# A minibinder for molybdenum cofactor guanylyltransferase

The target is molybdenum cofactor guanylyltransferase, an enzyme that attaches a guanine nucleotide to the molybdenum cofactor.

Target sequence: MTALPLPPRPRIFGLILAGGLARRMGGVDKALVTFEGRPLLTHVAERLAPQVEGVLLSANGPPERFAAFGLQVLPDPLPDHPGPLAGVLAGLEDLAAEEPEVEWMVSAPVDTPRLPADLVTRLLAAGGADGPHLAHAASGGRTHPVVALWPVALRHALRAYLEAGERRVGQFLSAHAAACVPWPTEPHDPFANLNAPEDLARQTGSNSA

The site follows a target helix from T42 to P50, taking in the preceding loop around R38 and a neighbouring patch that includes F13, E53, L71 and E99. The binder has 71 residues and four helices.

Starting binder: MKKRQWRDNPEFYITLIVGSFVDMSEEELREYMKDYDPEMFELLRKETGAETLEELTEILVEKVKEKKKKR

All structures and binding outcomes here are computed, not measured. Each trial mutates the baseline, the best design up to that point, and is compared with it.

## The N-terminal loop and helix 1

Trial 1 is Q5R+L16M. Loop residue Q5 lies against target F13 and E53 and hydrogen-bonds to E99, while L16 in helix 1 touches target A45. Once these mutations are introduced, the binder is predicted to be weaker, and they are dropped. No reliable complex emerges, so neither longer side chain can be singled out.

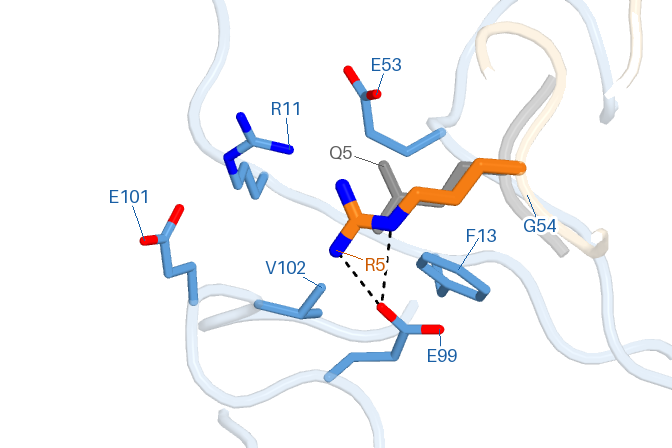
Q5R near target F13, E53 and E99, with the old side chain gray, the new one orange and target residues blue. The close-ups each come from a single predicted structure, whose polar contacts are dashed; the discussion ignores those that don't recur across predictions.

Trial 2 is S20L+M40Q. S20 in helix 1 sits against target R38 and T42, and M40 in helix 3 against target E46. The pair is expected to weaken binding and is discarded. The binder's placement becomes uncertain. Leucine may crowd the space serine occupies, although glutamine could also contribute.

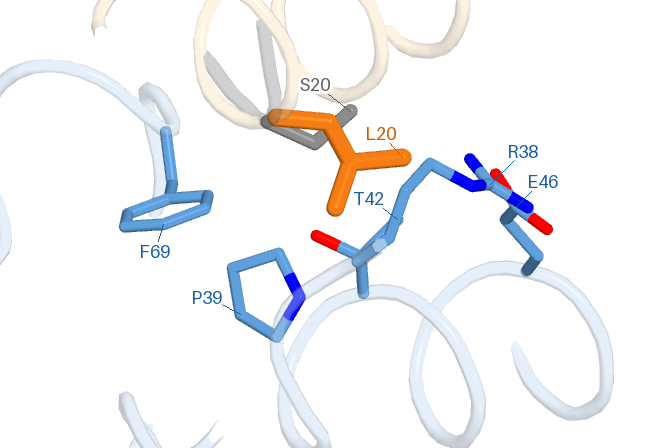
S20L, overlaid on the earlier pose, near target R38, P39 and T42.

Trial 3 is W6Y+I17L. Loop residue W6 hydrogen-bonds to the backbone of target V52 and E53, and I17 in helix 1 touches target E46. Carrying both mutations, the binder is predicted to be stronger and becomes the baseline. The pose shifts: Y6 rests on target F13 and hydrogen-bonds to E99, taking over from binder Q5, while L17 only grazes target R38. Binder Q5 and R7 form backbone hydrogen bonds with target V55 and E53, respectively. Tyrosine's ring and hydroxyl plausibly suit this mixed aromatic and acidic patch, but its effect is not isolated.

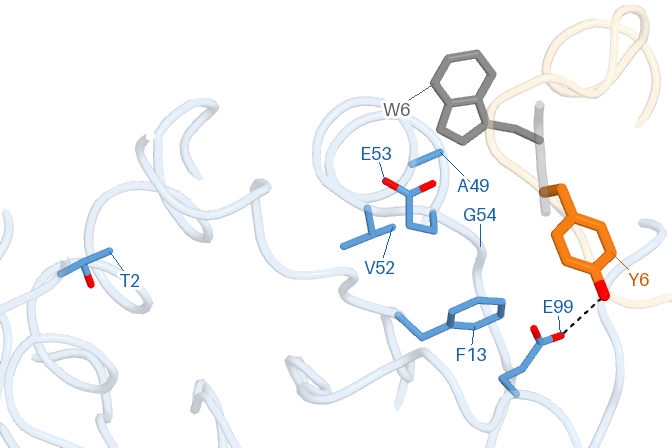
W6Y near target F13, V52, E53 and E99.

Trial 4 is S20V+K67L. S20 now touches target P39 and hydrogen-bonds to T42, and K67 in helix 4 touches target A68. After these mutations, the modelled binder holds far more loosely, and the baseline stands. No dependable pose is found. Valine cannot replace serine's hydroxyl, a possible cause that cannot be separated from the loss of lysine.

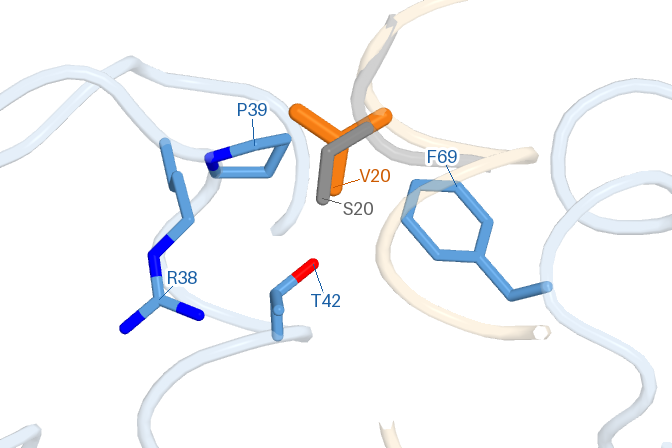
S20V, overlaid on the earlier pose, near target R38, P39 and T42.

## The loop beside target Q72 and E53

Trial 5 is R4Y+Y6H. R4 forms salt bridges with target D94 and E99 and contacts F13, L56 and Q72, while Y6 engages target F13 and E99. Once both are replaced, predicted binding is neither tighter nor weaker, so the baseline is retained. Y4 only brushes target Q72, and H6 target E53 and G54. Binder F12 gains contact with target V55, which might compensate. The original side chains appear less essential than their contacts suggest.

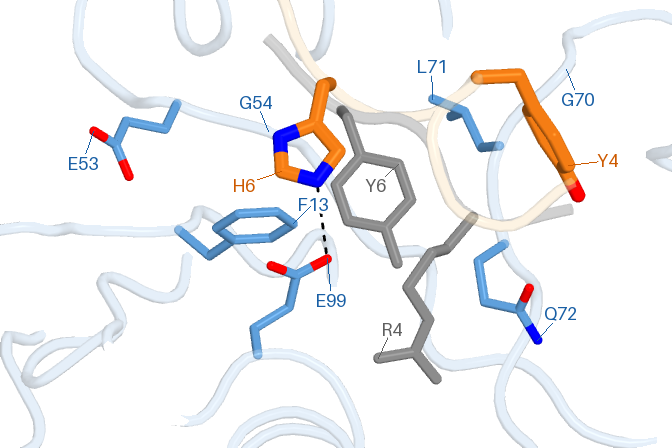
R4Y+Y6H, with the old binder overlaid on the new pose, near target F13, E53, Q72 and E99.

Trial 6 is K2N, at a loop residue that only skims target A67 and Q72. The mutation is expected to weaken binding and is not kept. N2 hydrogen-bonds to the backbone of target A67 and L71, but binder Q5 loses its bonds to target V55 and G70, and binder L16 leaves target L71. Attaching the tip may pull other residues out of position.

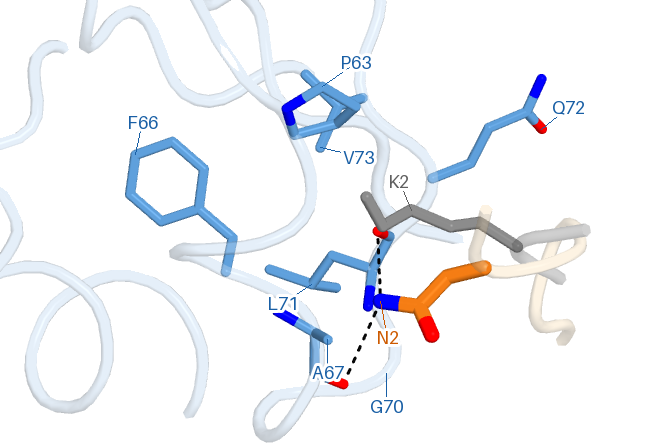
K2N near target A67, G70, L71 and Q72.

Trial 7 is R7A. R7 touches target V52 and holds target E53 through both a salt bridge and a backbone hydrogen bond. Carrying alanine, the binder is predicted to be stronger, and this becomes the baseline. A7 keeps the backbone bond and settles against target A49, while binder F12 reaches target V55. A small side chain may allow a closer fit, worth more than an exposed salt bridge.

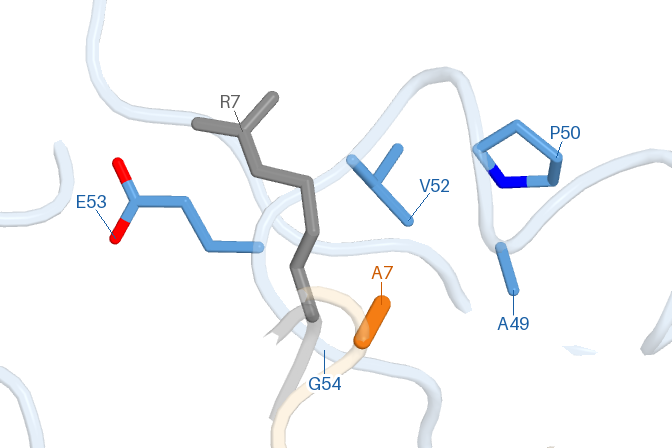
R7A near target A49, V52 and E53.

## Helices 2 and 3 and their surroundings

Trial 8 is S20L+Y32L+K67R. S20 hydrogen-bonds to target T42, Y32 in helix 2 lies against target R38 and hydrogen-bonds to it, and K67 touches target A68. After these mutations, computed binding is far looser, and all are dropped. The complex cannot be modelled with confidence. Removing two hydrogen-bonding hydroxyls around target R38 is a plausible cause, though no mutation is tested alone.

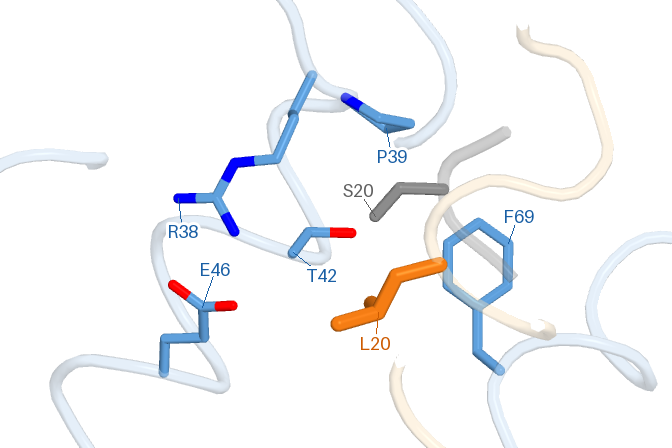
S20L, overlaid on the earlier pose, near target R38, P39 and T42.

Trial 9 is L43Y+E47L, at two helix 3 residues without lasting target contacts. Once these are introduced, the binder is predicted to be tighter, and both join the baseline. Y43 meets target P50, while L47 stays off the interface. Elsewhere, binder Y13 also reaches target P50, L17 settles on target R38, and Y36 hydrogen-bonds to target E46. Aromatic rings often stack well on proline, which may explain part of the gain.

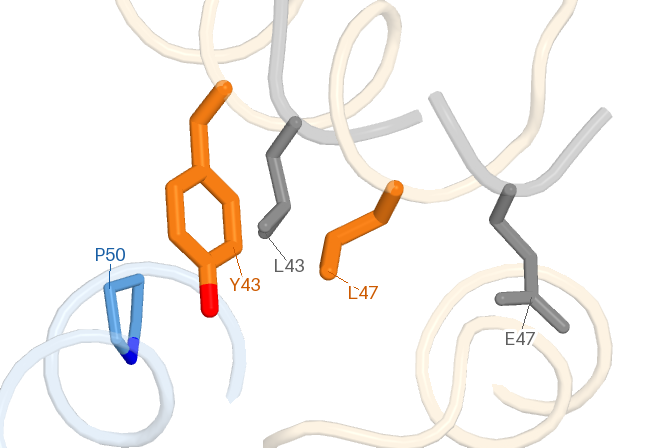
L43Y+E47L, with the old binder overlaid on the new pose, near target P50.

Trial 10 is E28D+E31Q, at helix 2 residues that do not consistently touch the target. The pair is expected to weaken binding greatly and is discarded. Neither new residue engages the target; binder L17 loses target R38, while S20 gains packing against target T42. These small changes do not explain the drop, although aspartate's lower helix propensity could matter.

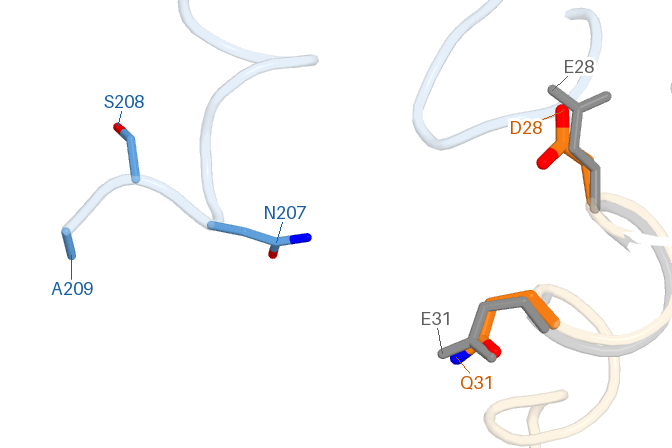
E28D+E31Q with target N207, S208 and A209.

Trial 11 is E31D+Y36I. E31 has no persistent target contact, while loop residue Y36 rests on target E46 and hydrogen-bonds to it. Carrying this pair, the binder is predicted to be weaker, so the baseline stays. Neither replacement holds the target, and binder Y43 loses target P50. The missing tyrosine hydroxyl is a likely factor, though D31 may share responsibility.

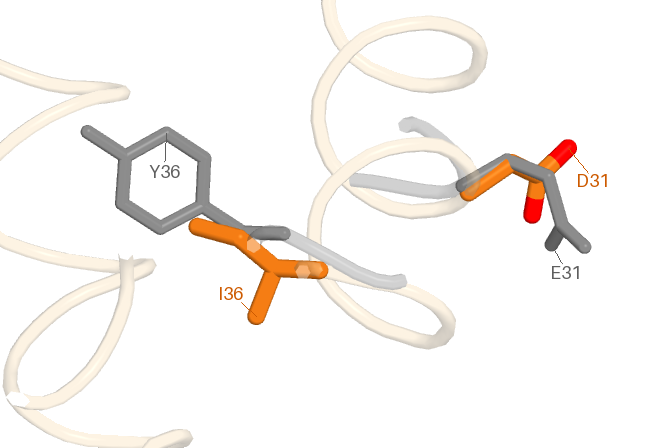
Y36I+E31D, with the old binder overlaid on the new pose and no target residue close enough to draw.

Trial 12 is M24A+T48S+A50I. Loop residue M24 only grazes target G37, while binder T48 in helix 3 and A50 in the following loop make no regular target contact. After these mutations, the modelled binder holds more tightly, and all three enter the baseline. None has a stable target contact, but binder S20 gains a hydrogen bond to target R38, as L16 loses target T42 and F69 and K67 leaves target A68. The benefit is probably indirect and cannot be assigned to one mutation.

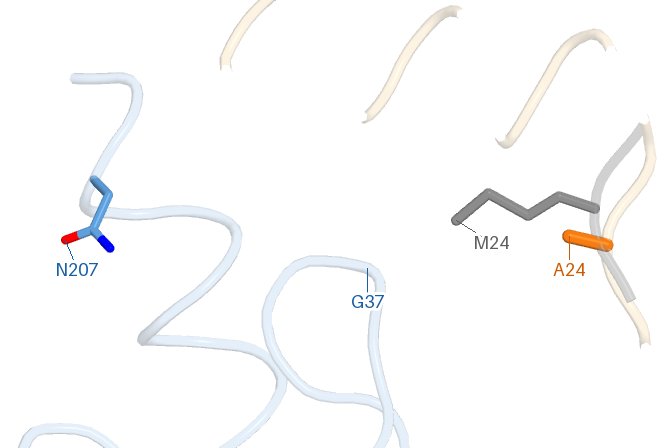
M24A near target G37 and N207.

## Contacts around target R38 and E46

Trial 13 is S20R+Y36H+Y43V. S20 hydrogen-bonds to target R38 and T42, Y36 hydrogen-bonds to target E46, and Y43 lies on target P50. Once all three are replaced, predicted binding is far weaker, and the variant is dropped. No credible pose remains. Arginine would bring bulk and like charge beside target R38, but two other contacts change simultaneously.

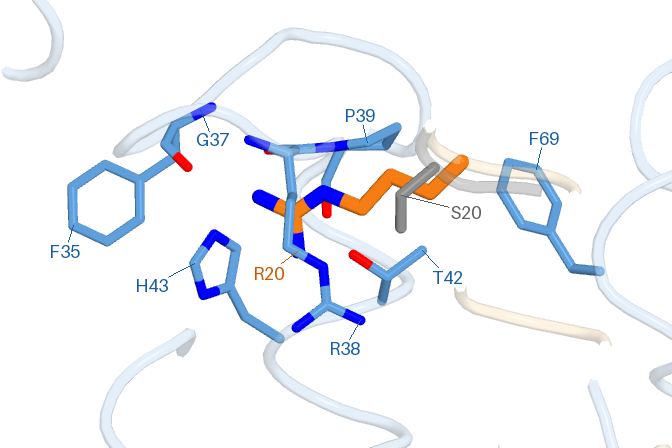
S20R, overlaid on the earlier pose, near target R38, P39 and T42.

Trial 14 is F21M, at a helix 1 residue that lies against target R38. The mutation is expected to weaken binding and is not kept. M21 makes only glancing contact, and binder S20 loses its hydrogen bond to target R38. A flat aromatic ring probably supports that arginine better than flexible methionine does.

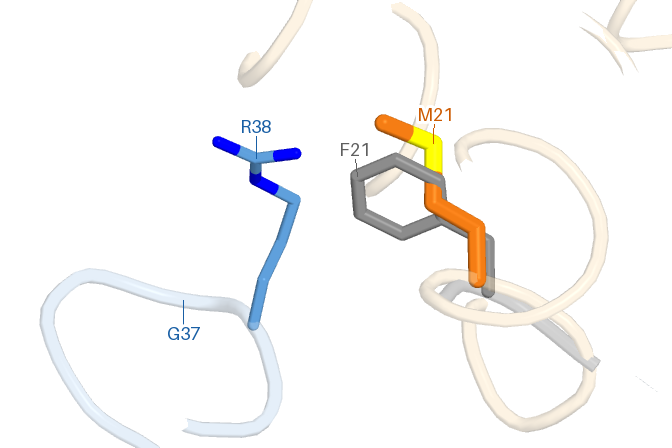
F21M beside target G37 and R38.

Trial 15 is A7L+Y36R. A7 touches target A49 and bonds to the backbone of E53, while Y36 hydrogen-bonds to target E46. Carrying both mutations, the binder is predicted to be far weaker, and the baseline stands. L7 keeps the backbone bond but moves to target P50. R36 forms a salt bridge with target E46 yet sits near positively charged R38. Repulsion there, or extra bulk at binder position 7, could be responsible.

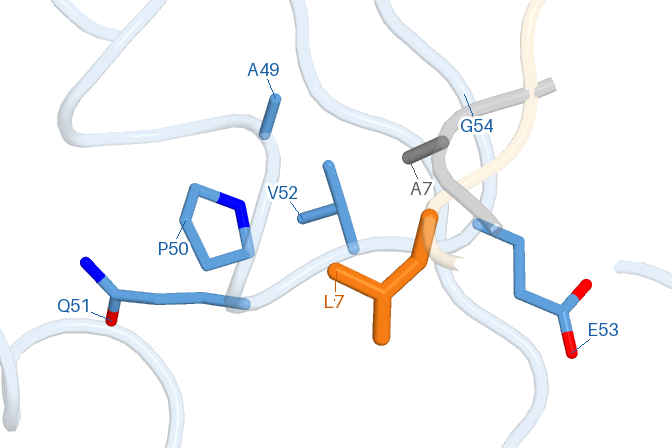
A7L near target A49, P50 and E53.

## The resulting interface

The best design comes from trial 12 and carries W6Y+R7A+I17L+M24A+L43Y+E47L+T48S+A50I. Its interface is modelled with confidence, and it is predicted to bind far better than the starting binder.

Final binder: MKKRQYADNPEFYITLLVGSFVDASEEELREYMKDYDPEMFEYLRKLSGIETLEELTEILVEKVKEKKKKR

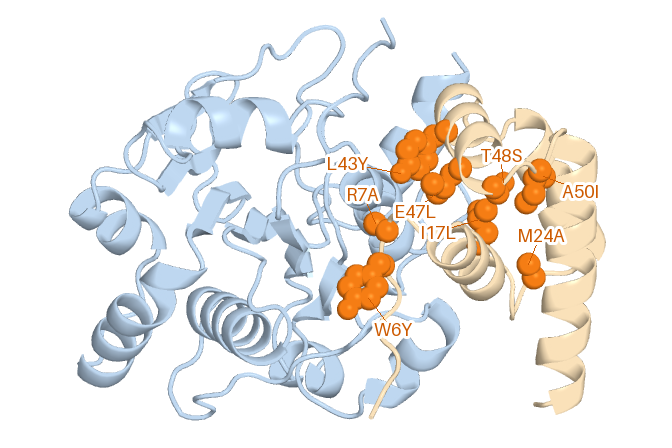
The final complex, with the target pale blue, the binder pale orange and side chains that differ from the start as orange spheres.

The predictions favor surrounding target R38 with aromatic and hydrogen-bonding groups: binder F21, Y32 and a small serine at position 20, which also bonds to target T42. Every variant replacing S20 loses a reliable pose, though each carries other mutations. Along the target helix, they favor neutral Y36 at target E46, the rings of Y13 and Y43 at target P50, and hydrophobic F12 and L16 near target A49 and A45.

In the binder's N-terminal loop, they favor alanine at position 7, with its backbone bonded to target E53. Binder R4 and Y6 complement target F13 and E99 but appear replaceable. The changes to avoid are bulk at binder positions 7 and 20, loss of the ring at 21, and probably positive charge near target R38. A new salt bridge or hydrogen bond does not by itself ensure better predicted binding, and even conservative mutations outside the interface call for caution.